Interviewer: The target is a YcaO domain-containing protein from Nitrobacteraceae, possibly a single domain of it: MHRAKKNVEELEAIGLQRLRMRPGCRGVSCLTLTLDDDGEWSLVPYGLGSSDGDLIRRAALAVSHQMHDEFDLIADT

The starting nanobody, numbered sequentially along its chain, is: EVQLVESGGGLVQAGGSLRLSCAASGSISSIELMGWYRQAPGKQRVVVASIWLDGLTNYSNSVKGRFTISRDNAKNTVYLQMNSLKPEDTAVYYCWLPTSDPQQYWGQGTQVTVSS

Structure prediction before any mutation:
Amino acid sequence: MHRAKKNVEELEAIGLQRLRMRPGCRGVSCLTLTLDDDGEWSLVPYGLGSSDGDLIRRAALAVSHQMHDEFDLIADT
Amino acid sequence: EVQLVESGGGLVQAGGSLRLSCAASGSISSIELMGWYRQAPGKQRVVVASIWLDGLTNYSNSVKGRFTISRDNAKNTVYLQMNSLKPEDTAVYYCWLPTSDPQQYWGQGTQVTVSS
């Protein structure tokens, strides 16, 4: 299956938009992309602003997982 | 407005241990997440470990069971205890602090070299 190629900034923007539409996640101001040494990327929320950090972190994992079916990360640096 | 000061790097034999420290100072209203990245020569900077204000931690698969991240919230300081070091752990290690401002802060890096 062909996935659209996106850079870091694009994935962060798409992910934040999707995350903020989930229940309890409208207050999230930032996502950052992390990349590990296996080449796996994830989107990590920060600027949570609430005590529901567990909810938001779980939602971000779900958004990351869904986005792996749609997008491949490309290096643009 | 935020400064990150790393310490604790150096040269160590394989199987040895090092402890890195990173103190955050400056205009800090809230620190929700801190962590460590590393960059080996010719490779991309990659995440090693992160720790949330509430103590939740995450580790890359390559360091699980060997590295332990911790924090002292009163000092805005994060630590990385690195045990069972391997030559492939050789890299510049960077302290990392994302903020609610879209600005992320990085330390200048500390070299860790693991000889075989």
């Amino acid at each position: 299956m062909h996935r659209a190629k996106k850079n870091v900034e694009e994935l962060e923007a798409i992910g934040l938009q999707r995350l903020r539409m989930r229940p309890g996640c409208r207050g999230v101001s930032c996502l950052t992309l992390t990349l590990d040494d296996d080449g796996e990327w994830s989107l990590v929320p920060y600027g949570l602003g609430s005590s529901d950090g567990d909810l938001i972190r779980r939602a971000a994992l779900a958004v990351s997982h869904q986005m792996h079916d749609e997008f491949d990360l490309i290096a643009d640096t | 407005e935020v400064q990150l000061v790393e310490s604790g790097g150096g040269l160590v034999q394989a199987g040895g241990s090092l402890r890195l420290s990173c103190a955050a100072s400056g205009s800090i209203s809230s620190i929700e997440l801190m962590g460590w990245y590393r960059q080996a020569p010719g490779k991309q900077r990659v995440v090693v470990a992160s720790i949330w204000l509430d103590g939740l931690t995450n580790y890359s698969n390559s360091v699980k069971g060997r590295f332990t991240i911790s924090r002292d919230n009163a000092k805005n300081t994060v630590y990385l205890q690195m045990n069972s070091l391997k030559p492939e752990d050789t890299a510049v290690y960077y302290c990392w602090l994302p903020t609610s401002d879209p600005q992320q802060y990085w330390g200048q890096g500390t070299q860790v070299t693991v000889s075989s």

Designer: All structures and outcomes here are computed predictions, and none is an experimental measurement.

Interviewer: Would Asp54Tyr, in the binder's CDR2, be expected to mature affinity?

Designer: No, it erodes predicted affinity. The binder's Asp54 forms a salt bridge with target Arg57, despite lying near the target's own negatively charged Asp54. Tyrosine removes both the attraction and the repulsion, and the variant cannot be placed reliably. The salt bridge may matter in this background.

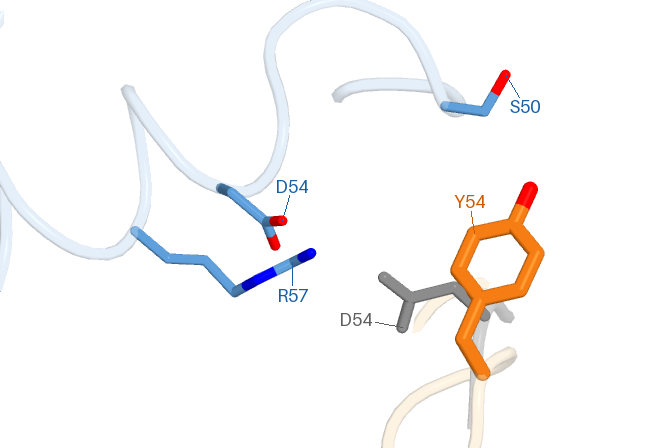
Asp54Tyr near target Ser50, Asp54 and Arg57, with the old side chain gray, the new one orange and target residues blue. Only one of the repeated predictions is pictured each time, with dashes for its possible hydrogen bonds; the text counts only contacts that most of the models share.

Interviewer: Is the target predicted to be bound less tightly when Asp54Tyr comes with Pro98Ala and Gln103Arg in CDR3?

Designer: No, more tightly, and this becomes the current lead. Tyr54 finds no stable partner, Ala98 rests against target Tyr46 as proline did, and Arg103 grazes that ring, whereas glutamine had no lasting contact. Binder Pro102 now settles against target Ser29, Cys30 and Tyr46. Since Asp54Tyr alone hurts, I infer that the CDR3 changes help, though I cannot separate them.

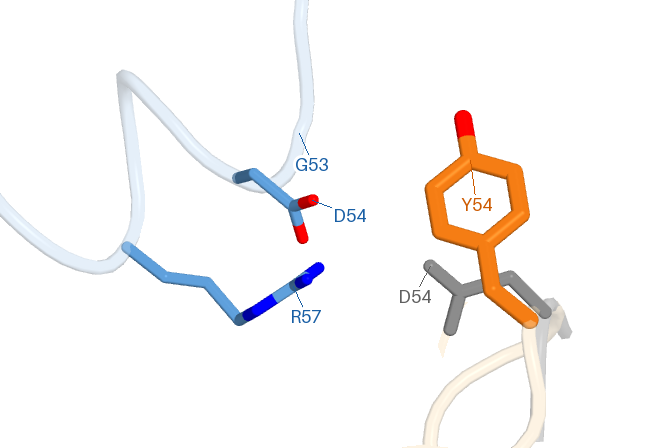
Asp54Tyr with target Gly53, Asp54 and Arg57.

Interviewer: Is modelled binding impaired by Trp96Gln, Thr99Leu and Pro102Tyr in CDR3?

Designer: Yes, severely. In the current lead, Trp96 brushes target Thr32, Thr99 brushes Tyr46 and Gly47, and Pro102 fits against Ser29, Cys30 and Tyr46. The variant has no dependable placement. Replacing a rigid proline could reshape the loop, but any of these mutations could be responsible.

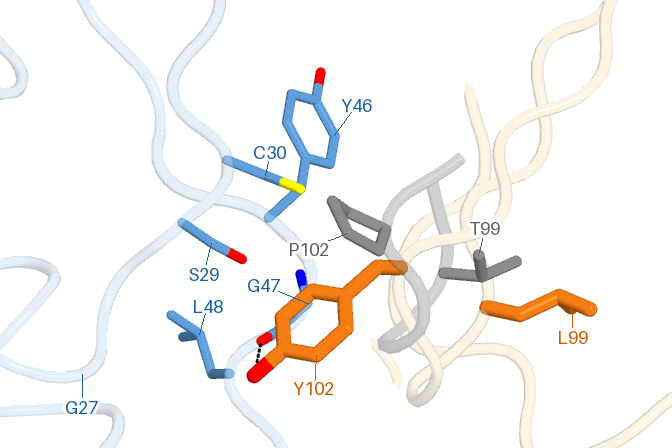
Pro102Tyr and Thr99Leu with target Gly27, Ser29, Cys30, Tyr46, Gly47 and Leu48.

Interviewer: Does Ala98Val give better predicted affinity than the current lead has?

Designer: No, about equal, so alanine stays. Valine meets target Tyr46 just as alanine does. Elsewhere, binder Trp52 loses contact with Pro45, Leu56 with Arg57, and Pro102 with Ser29. The position seems to accept a little extra bulk without benefiting.

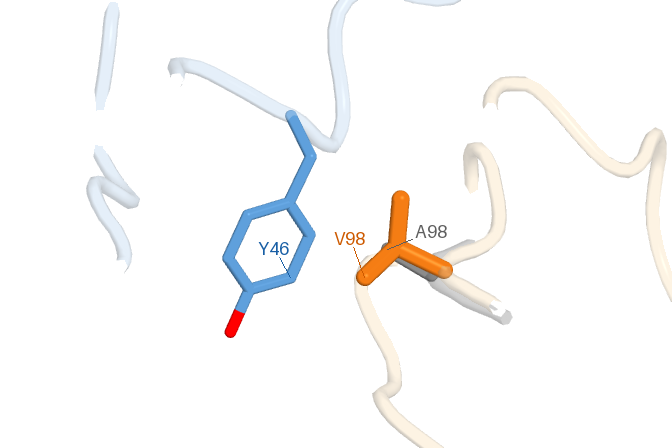
Ala98Val beside target Tyr46.

Interviewer: Would Trp52Tyr, in CDR2, count as affinity-maturing in the predictions?

Designer: No, predicted affinity stays flat, and tryptophan is kept. Its broad ring spans target Val44, Pro45 and Arg57, while tyrosine retains only Arg57. An aromatic face against that arginine may be the most useful part of the contact.

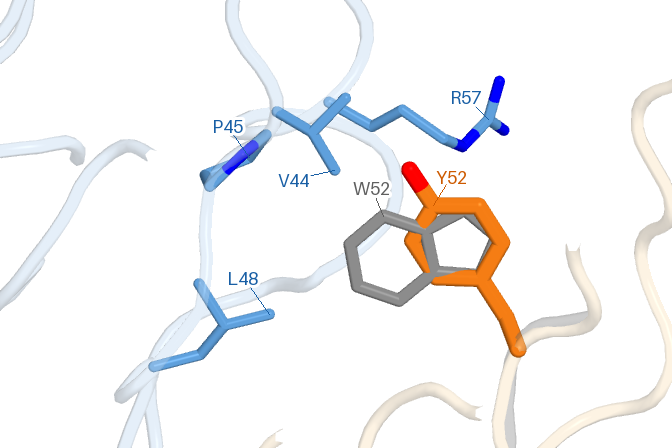
Trp52Tyr with target Val44, Pro45, Leu48 and Arg57.

Interviewer: Should we expect a looser hold on the target after Asn58Tyr, also in CDR2?

Designer: No, an equally tight one is predicted, so Asn58 stays. Asparagine has no persistent partner, and tyrosine only skims target Asp36, while binder Trp52 loses its contact with Val44. Extra reach at this edge appears to add little.

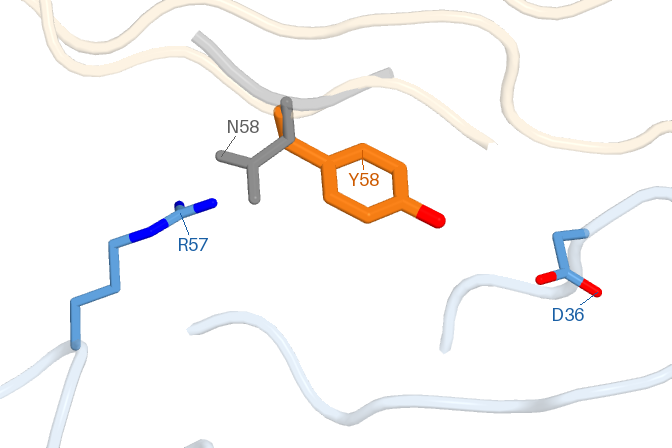
Asn58Tyr with target Asp36 and Arg57.

Interviewer: Do Leu33Ile in CDR1, plus Ala98Val and Ser100Thr in CDR3, impair computed binding?

Designer: Yes, badly. Leu33 lightly contacts target Val44, Ala98 lies against Tyr46, and Ser100 grazes Gly47. With all of them replaced, the binder's position becomes uncertain. Each new side chain branches next to the backbone, which can restrict a loop. Ala98Val alone is tolerated, so the cause probably involves another mutation or the combination.

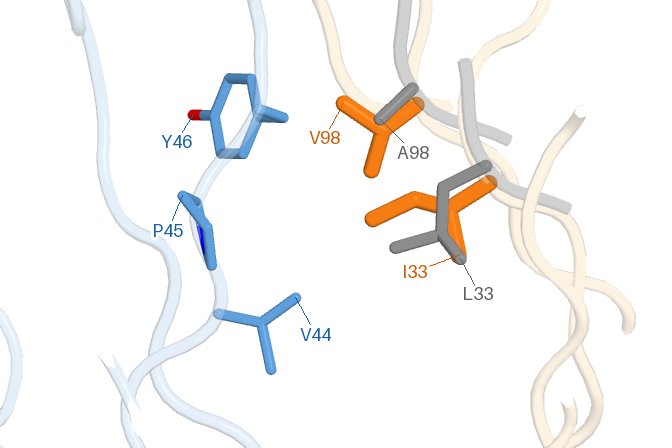
Leu33Ile and Ala98Val with target Val44, Pro45 and Tyr46.

Interviewer: Does Gln104Val, in CDR3, improve on the current lead's predicted affinity?

Designer: No, it is far poorer. Gln104 hydrogen-bonds to target Thr32 and Tyr46 and also lies against the tyrosine. Valine is shorter and its side chain cannot hydrogen-bond, which plausibly explains why no credible complex emerges.

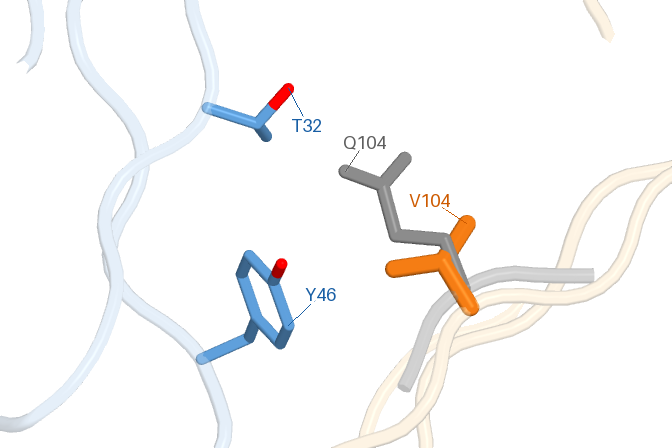
Gln104Val with target Thr32 and Tyr46.

Interviewer: Would Thr99Asn, Pro102Gln and Arg103Val together be expected to mature affinity?

Designer: No, predicted affinity drops sharply, and the binder has no trustworthy placement. Thr99 and Arg103 make only glancing contacts around target Tyr46, while Pro102 nestles against Ser29, Cys30 and Tyr46. I suspect the proline again, but it is not changed in isolation.

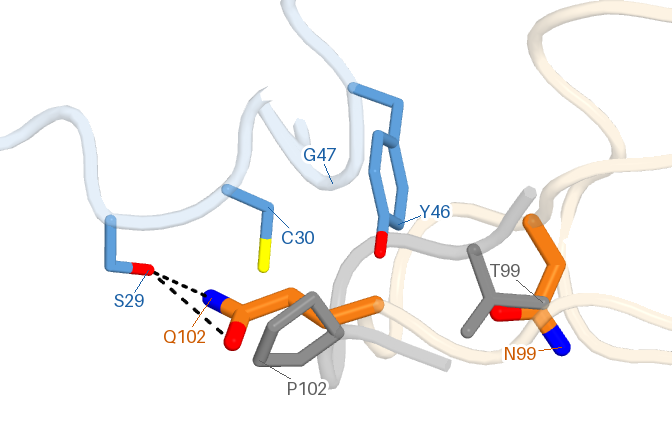
Pro102Gln and Thr99Asn with target Ser29, Cys30, Tyr46 and Gly47.

Interviewer: Is the target modelled as less tightly bound after Glu32Lys in CDR1?

Designer: Yes, much less tightly. Binder Glu32 lies along the target loop at Gly47 and Leu48 and hydrogen-bonds to its backbone. A carboxylate can accept bonds from backbone amides, whereas lysine's amine only donates. That mismatch may be why the variant finds no convincing position.

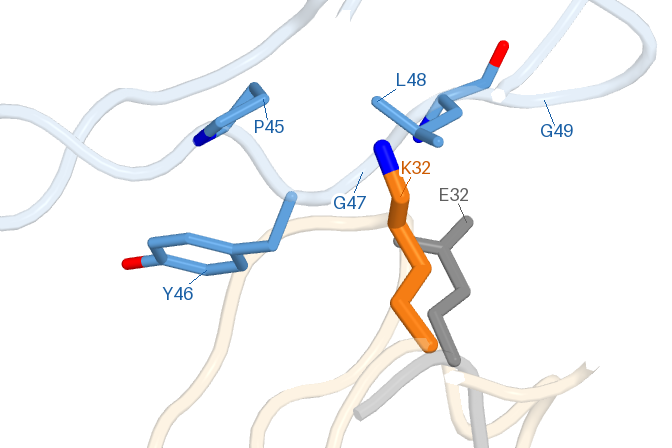
Glu32Lys, laid onto the earlier design's pose, with target Pro45, Tyr46, Gly47, Leu48 and Gly49.

Interviewer: Is predicted binding impaired by Trp96Glu?

Designer: Yes, heavily, and the complex becomes unreliable. Trp96 only brushes target Thr32, so that contact hardly explains the loss. The large ring may support the base of CDR3, or a negative charge may be unwelcome there.

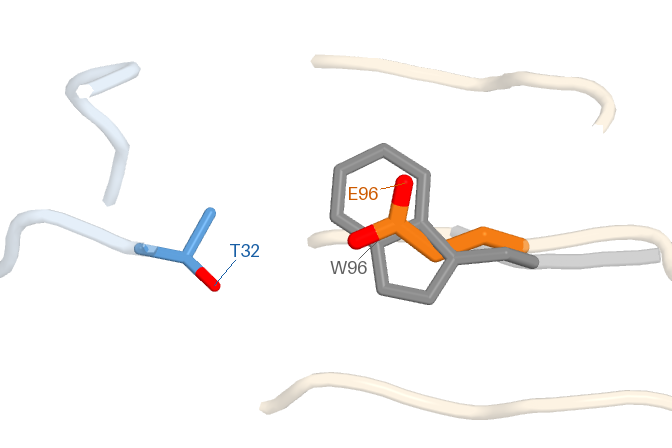
Trp96Glu beside target Thr32.

Interviewer: Does Tyr54Thr give the binder better computed affinity than the current lead?

Designer: Yes, better, and it becomes the current lead. Tyr54 has no consistent contact, while threonine just reaches target Arg57. A compact polar residue may sit more easily beside the target's helix in this background, though so light a contact is only a partial explanation.

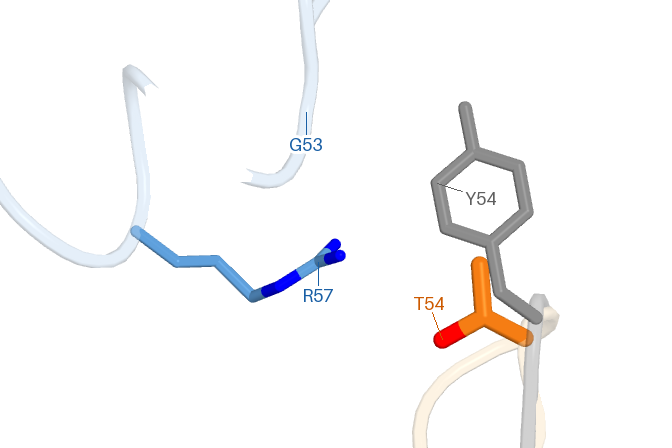
Tyr54Thr with target Gly53 and Arg57.

Interviewer: Would Ala98Phe be a maturing mutation in the predictions?

Designer: No, it erodes predicted affinity greatly. Phenylalanine keeps alanine's contact with target Tyr46 and adds Thr32, and binder Pro102 gains Gly47, but framework Val47 loses target Asp36. Since alanine and valine both fit, I infer that the ring is too large and shifts the binder. Added contacts need not mean a better fit.

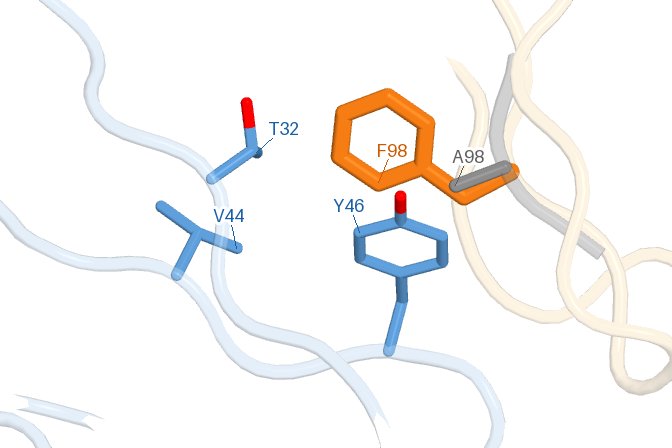
Ala98Phe with target Thr32, Val44 and Tyr46.

Interviewer: Is a looser grip predicted after Glu32Ser, Leu56Gln and Pro102Asn?

Designer: Yes, far looser, with no well-defined complex. This replaces the glutamate bonded to the target's Gly47 and Leu48 backbone, the CDR2 leucine against Arg57, and the proline against Ser29, Cys30 and Tyr46. Every CDR is disturbed at once, so no single mutation can be blamed.

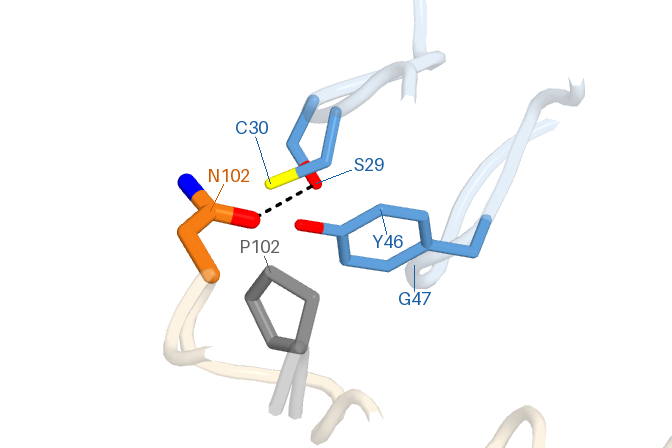
Pro102Asn with target Ser29, Cys30, Tyr46 and Gly47.

Interviewer: Does Leu56Phe impair modelled binding?

Designer: Not at all; it is predicted to enhance it, and joins the current lead. Both side chains lie against target Arg57, but an aromatic face can suit arginine's flat, charged group better. Binder Thr54 also now contacts and hydrogen-bonds to target Asp54, suggesting that CDR2 sits more snugly on the helix.

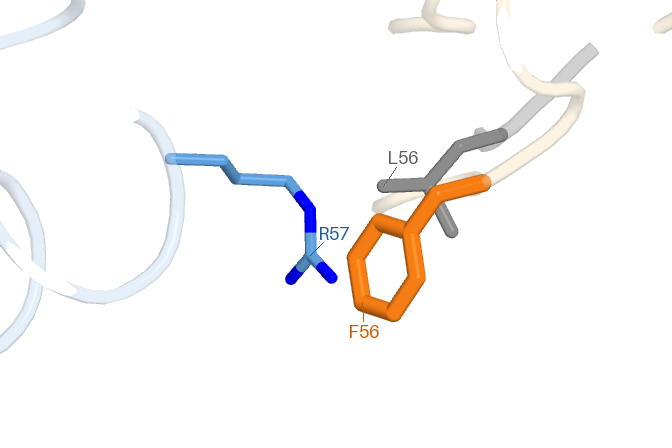
Leu56Phe beside target Arg57.

Interviewer: With Thr54 and Phe56 in place, does Gln104Val give better predicted affinity?

Designer: No, much poorer again. Valine still contacts target Tyr46 but loses glutamine's hydrogen bond to it. Binder Tyr37 also loses contact with Thr34, and Thr54 fits less closely against target Asp54. Both backgrounds suggest that nonpolar contact cannot replace the amide.

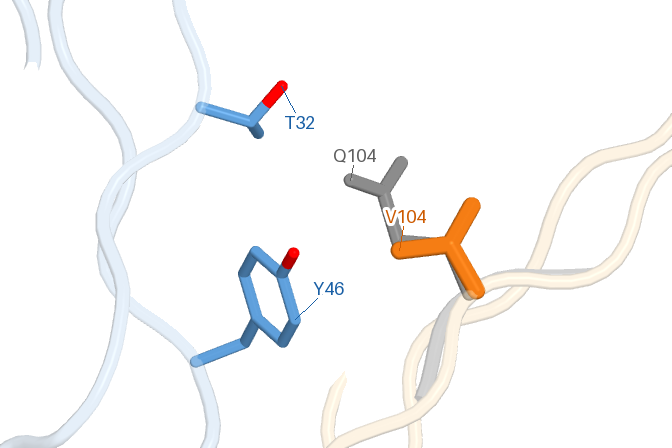
Gln104Val with target Thr32 and Tyr46.

Interviewer: Would returning to tyrosine with Thr54Tyr be expected to mature affinity?

Designer: No, predicted affinity stays flat, and threonine remains. Threonine hydrogen-bonds to target Asp54; tyrosine instead lies against Gly53 and Asp54 and hydrogen-bonds to Arg57. Tyrosine has no lasting contacts alongside Leu56, so its value seems to depend on having Phe56 nearby.

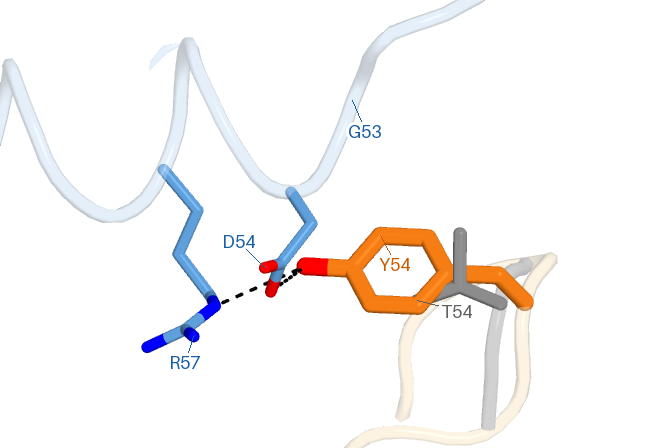
Thr54Tyr with target Gly53, Asp54 and Arg57.

Interviewer: Is the target predicted to be held less tightly after Leu33Ile alone?

Designer: No, more tightly, so it joins the current lead. Leucine grazes target Val44, while isoleucine grazes Pro45 too, and binder Gln104 gains close contact with Thr32. Its shape may suit this nonpolar patch better. The earlier loss with Ile33 may reflect its companion mutations or the different background.

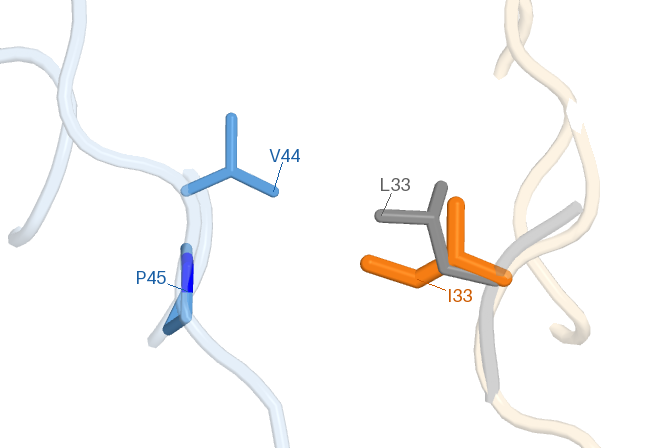
Leu33Ile with target Val44 and Pro45.

Interviewer: Is computed binding impaired by Trp52His, Phe56Ser and Arg103Glu?

Designer: Yes, severely. Histidine contacts and hydrogen-bonds to target Arg57 but gives up tryptophan's reach to Val44 and Pro45. Serine only skims Arg57, and Glu103 brushes Tyr46 as arginine did. Binder Ser62 gains contact with Asp37, but Thr54 loses target Asp54 and Tyr37 loses Thr34. Reduced aromatic cover is a plausible cause, though the charge reversal could contribute.

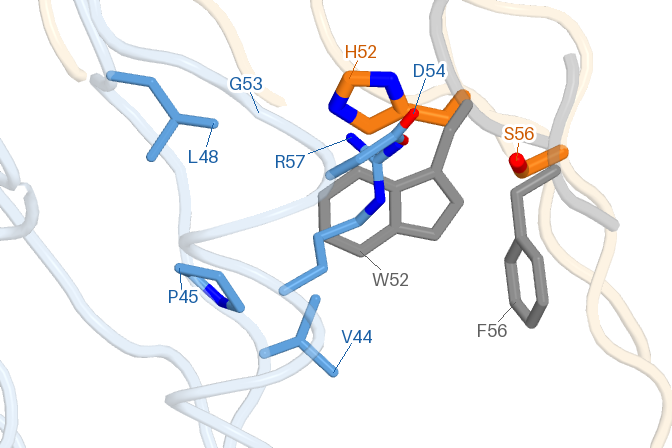
Trp52His and Phe56Ser with target Val44, Pro45, Leu48, Gly53, Asp54 and Arg57.

Interviewer: Which design comes out best overall?

Designer: The one carrying Leu33Ile, Asp54Thr, Leu56Phe, Pro98Ala and Gln103Arg. It is predicted to bind far better than the start, with a confidently modelled interface: EVQLVESGGGLVQAGGSLRLSCAASGSISSIEIMGWYRQAPGKQRVVVASIWLTGFTNYSNSVKGRFTISRDNAKNTVYLQMNSLKPEDTAVYYCWLATSDPRQYWGQGTQVTVSS

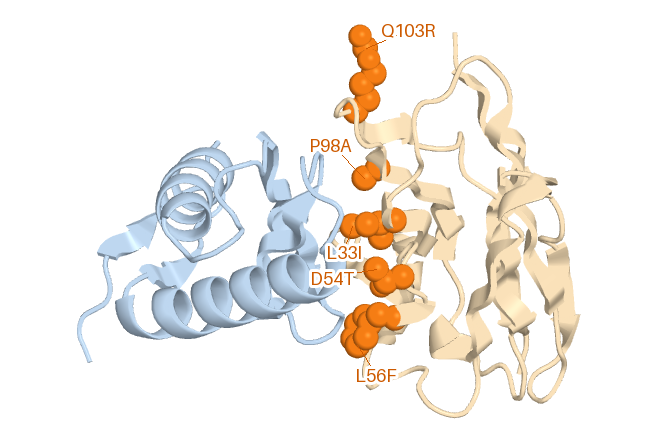
The whole final complex, with the target pale blue, the binder pale orange and side chains that differ from the start as orange spheres.

Interviewer: What does this target want from a binder?

Designer: Around the target's helix, the predictions favor aromatics at binder positions 52 and 56 against Arg57, and an uncharged hydrogen-bonding residue at 54: threonine, or tyrosine when Phe56 is present. In CDR1, they favor Glu32 against the target's Gly47 and Leu48 backbone, and Ile33 beside Val44 and Pro45.

Around target Tyr46, they favor a small residue at binder position 98 and Gln104's amide, which also bonds to Thr32. Trp96 looks worth keeping, as does Pro102, although it is only replaced in combinations. The framework contributes too: binder Tyr37, Gln44, Val46, Val47 and Ser62 meet the target from Thr34 to Asp37, including a backbone hydrogen bond between Val47 and Leu35, but these positions are never varied.

The predictions argue against lysine at 32, glutamate at 96, a bulky ring at 98 and valine at 104, and for caution in shrinking both CDR2 aromatics together.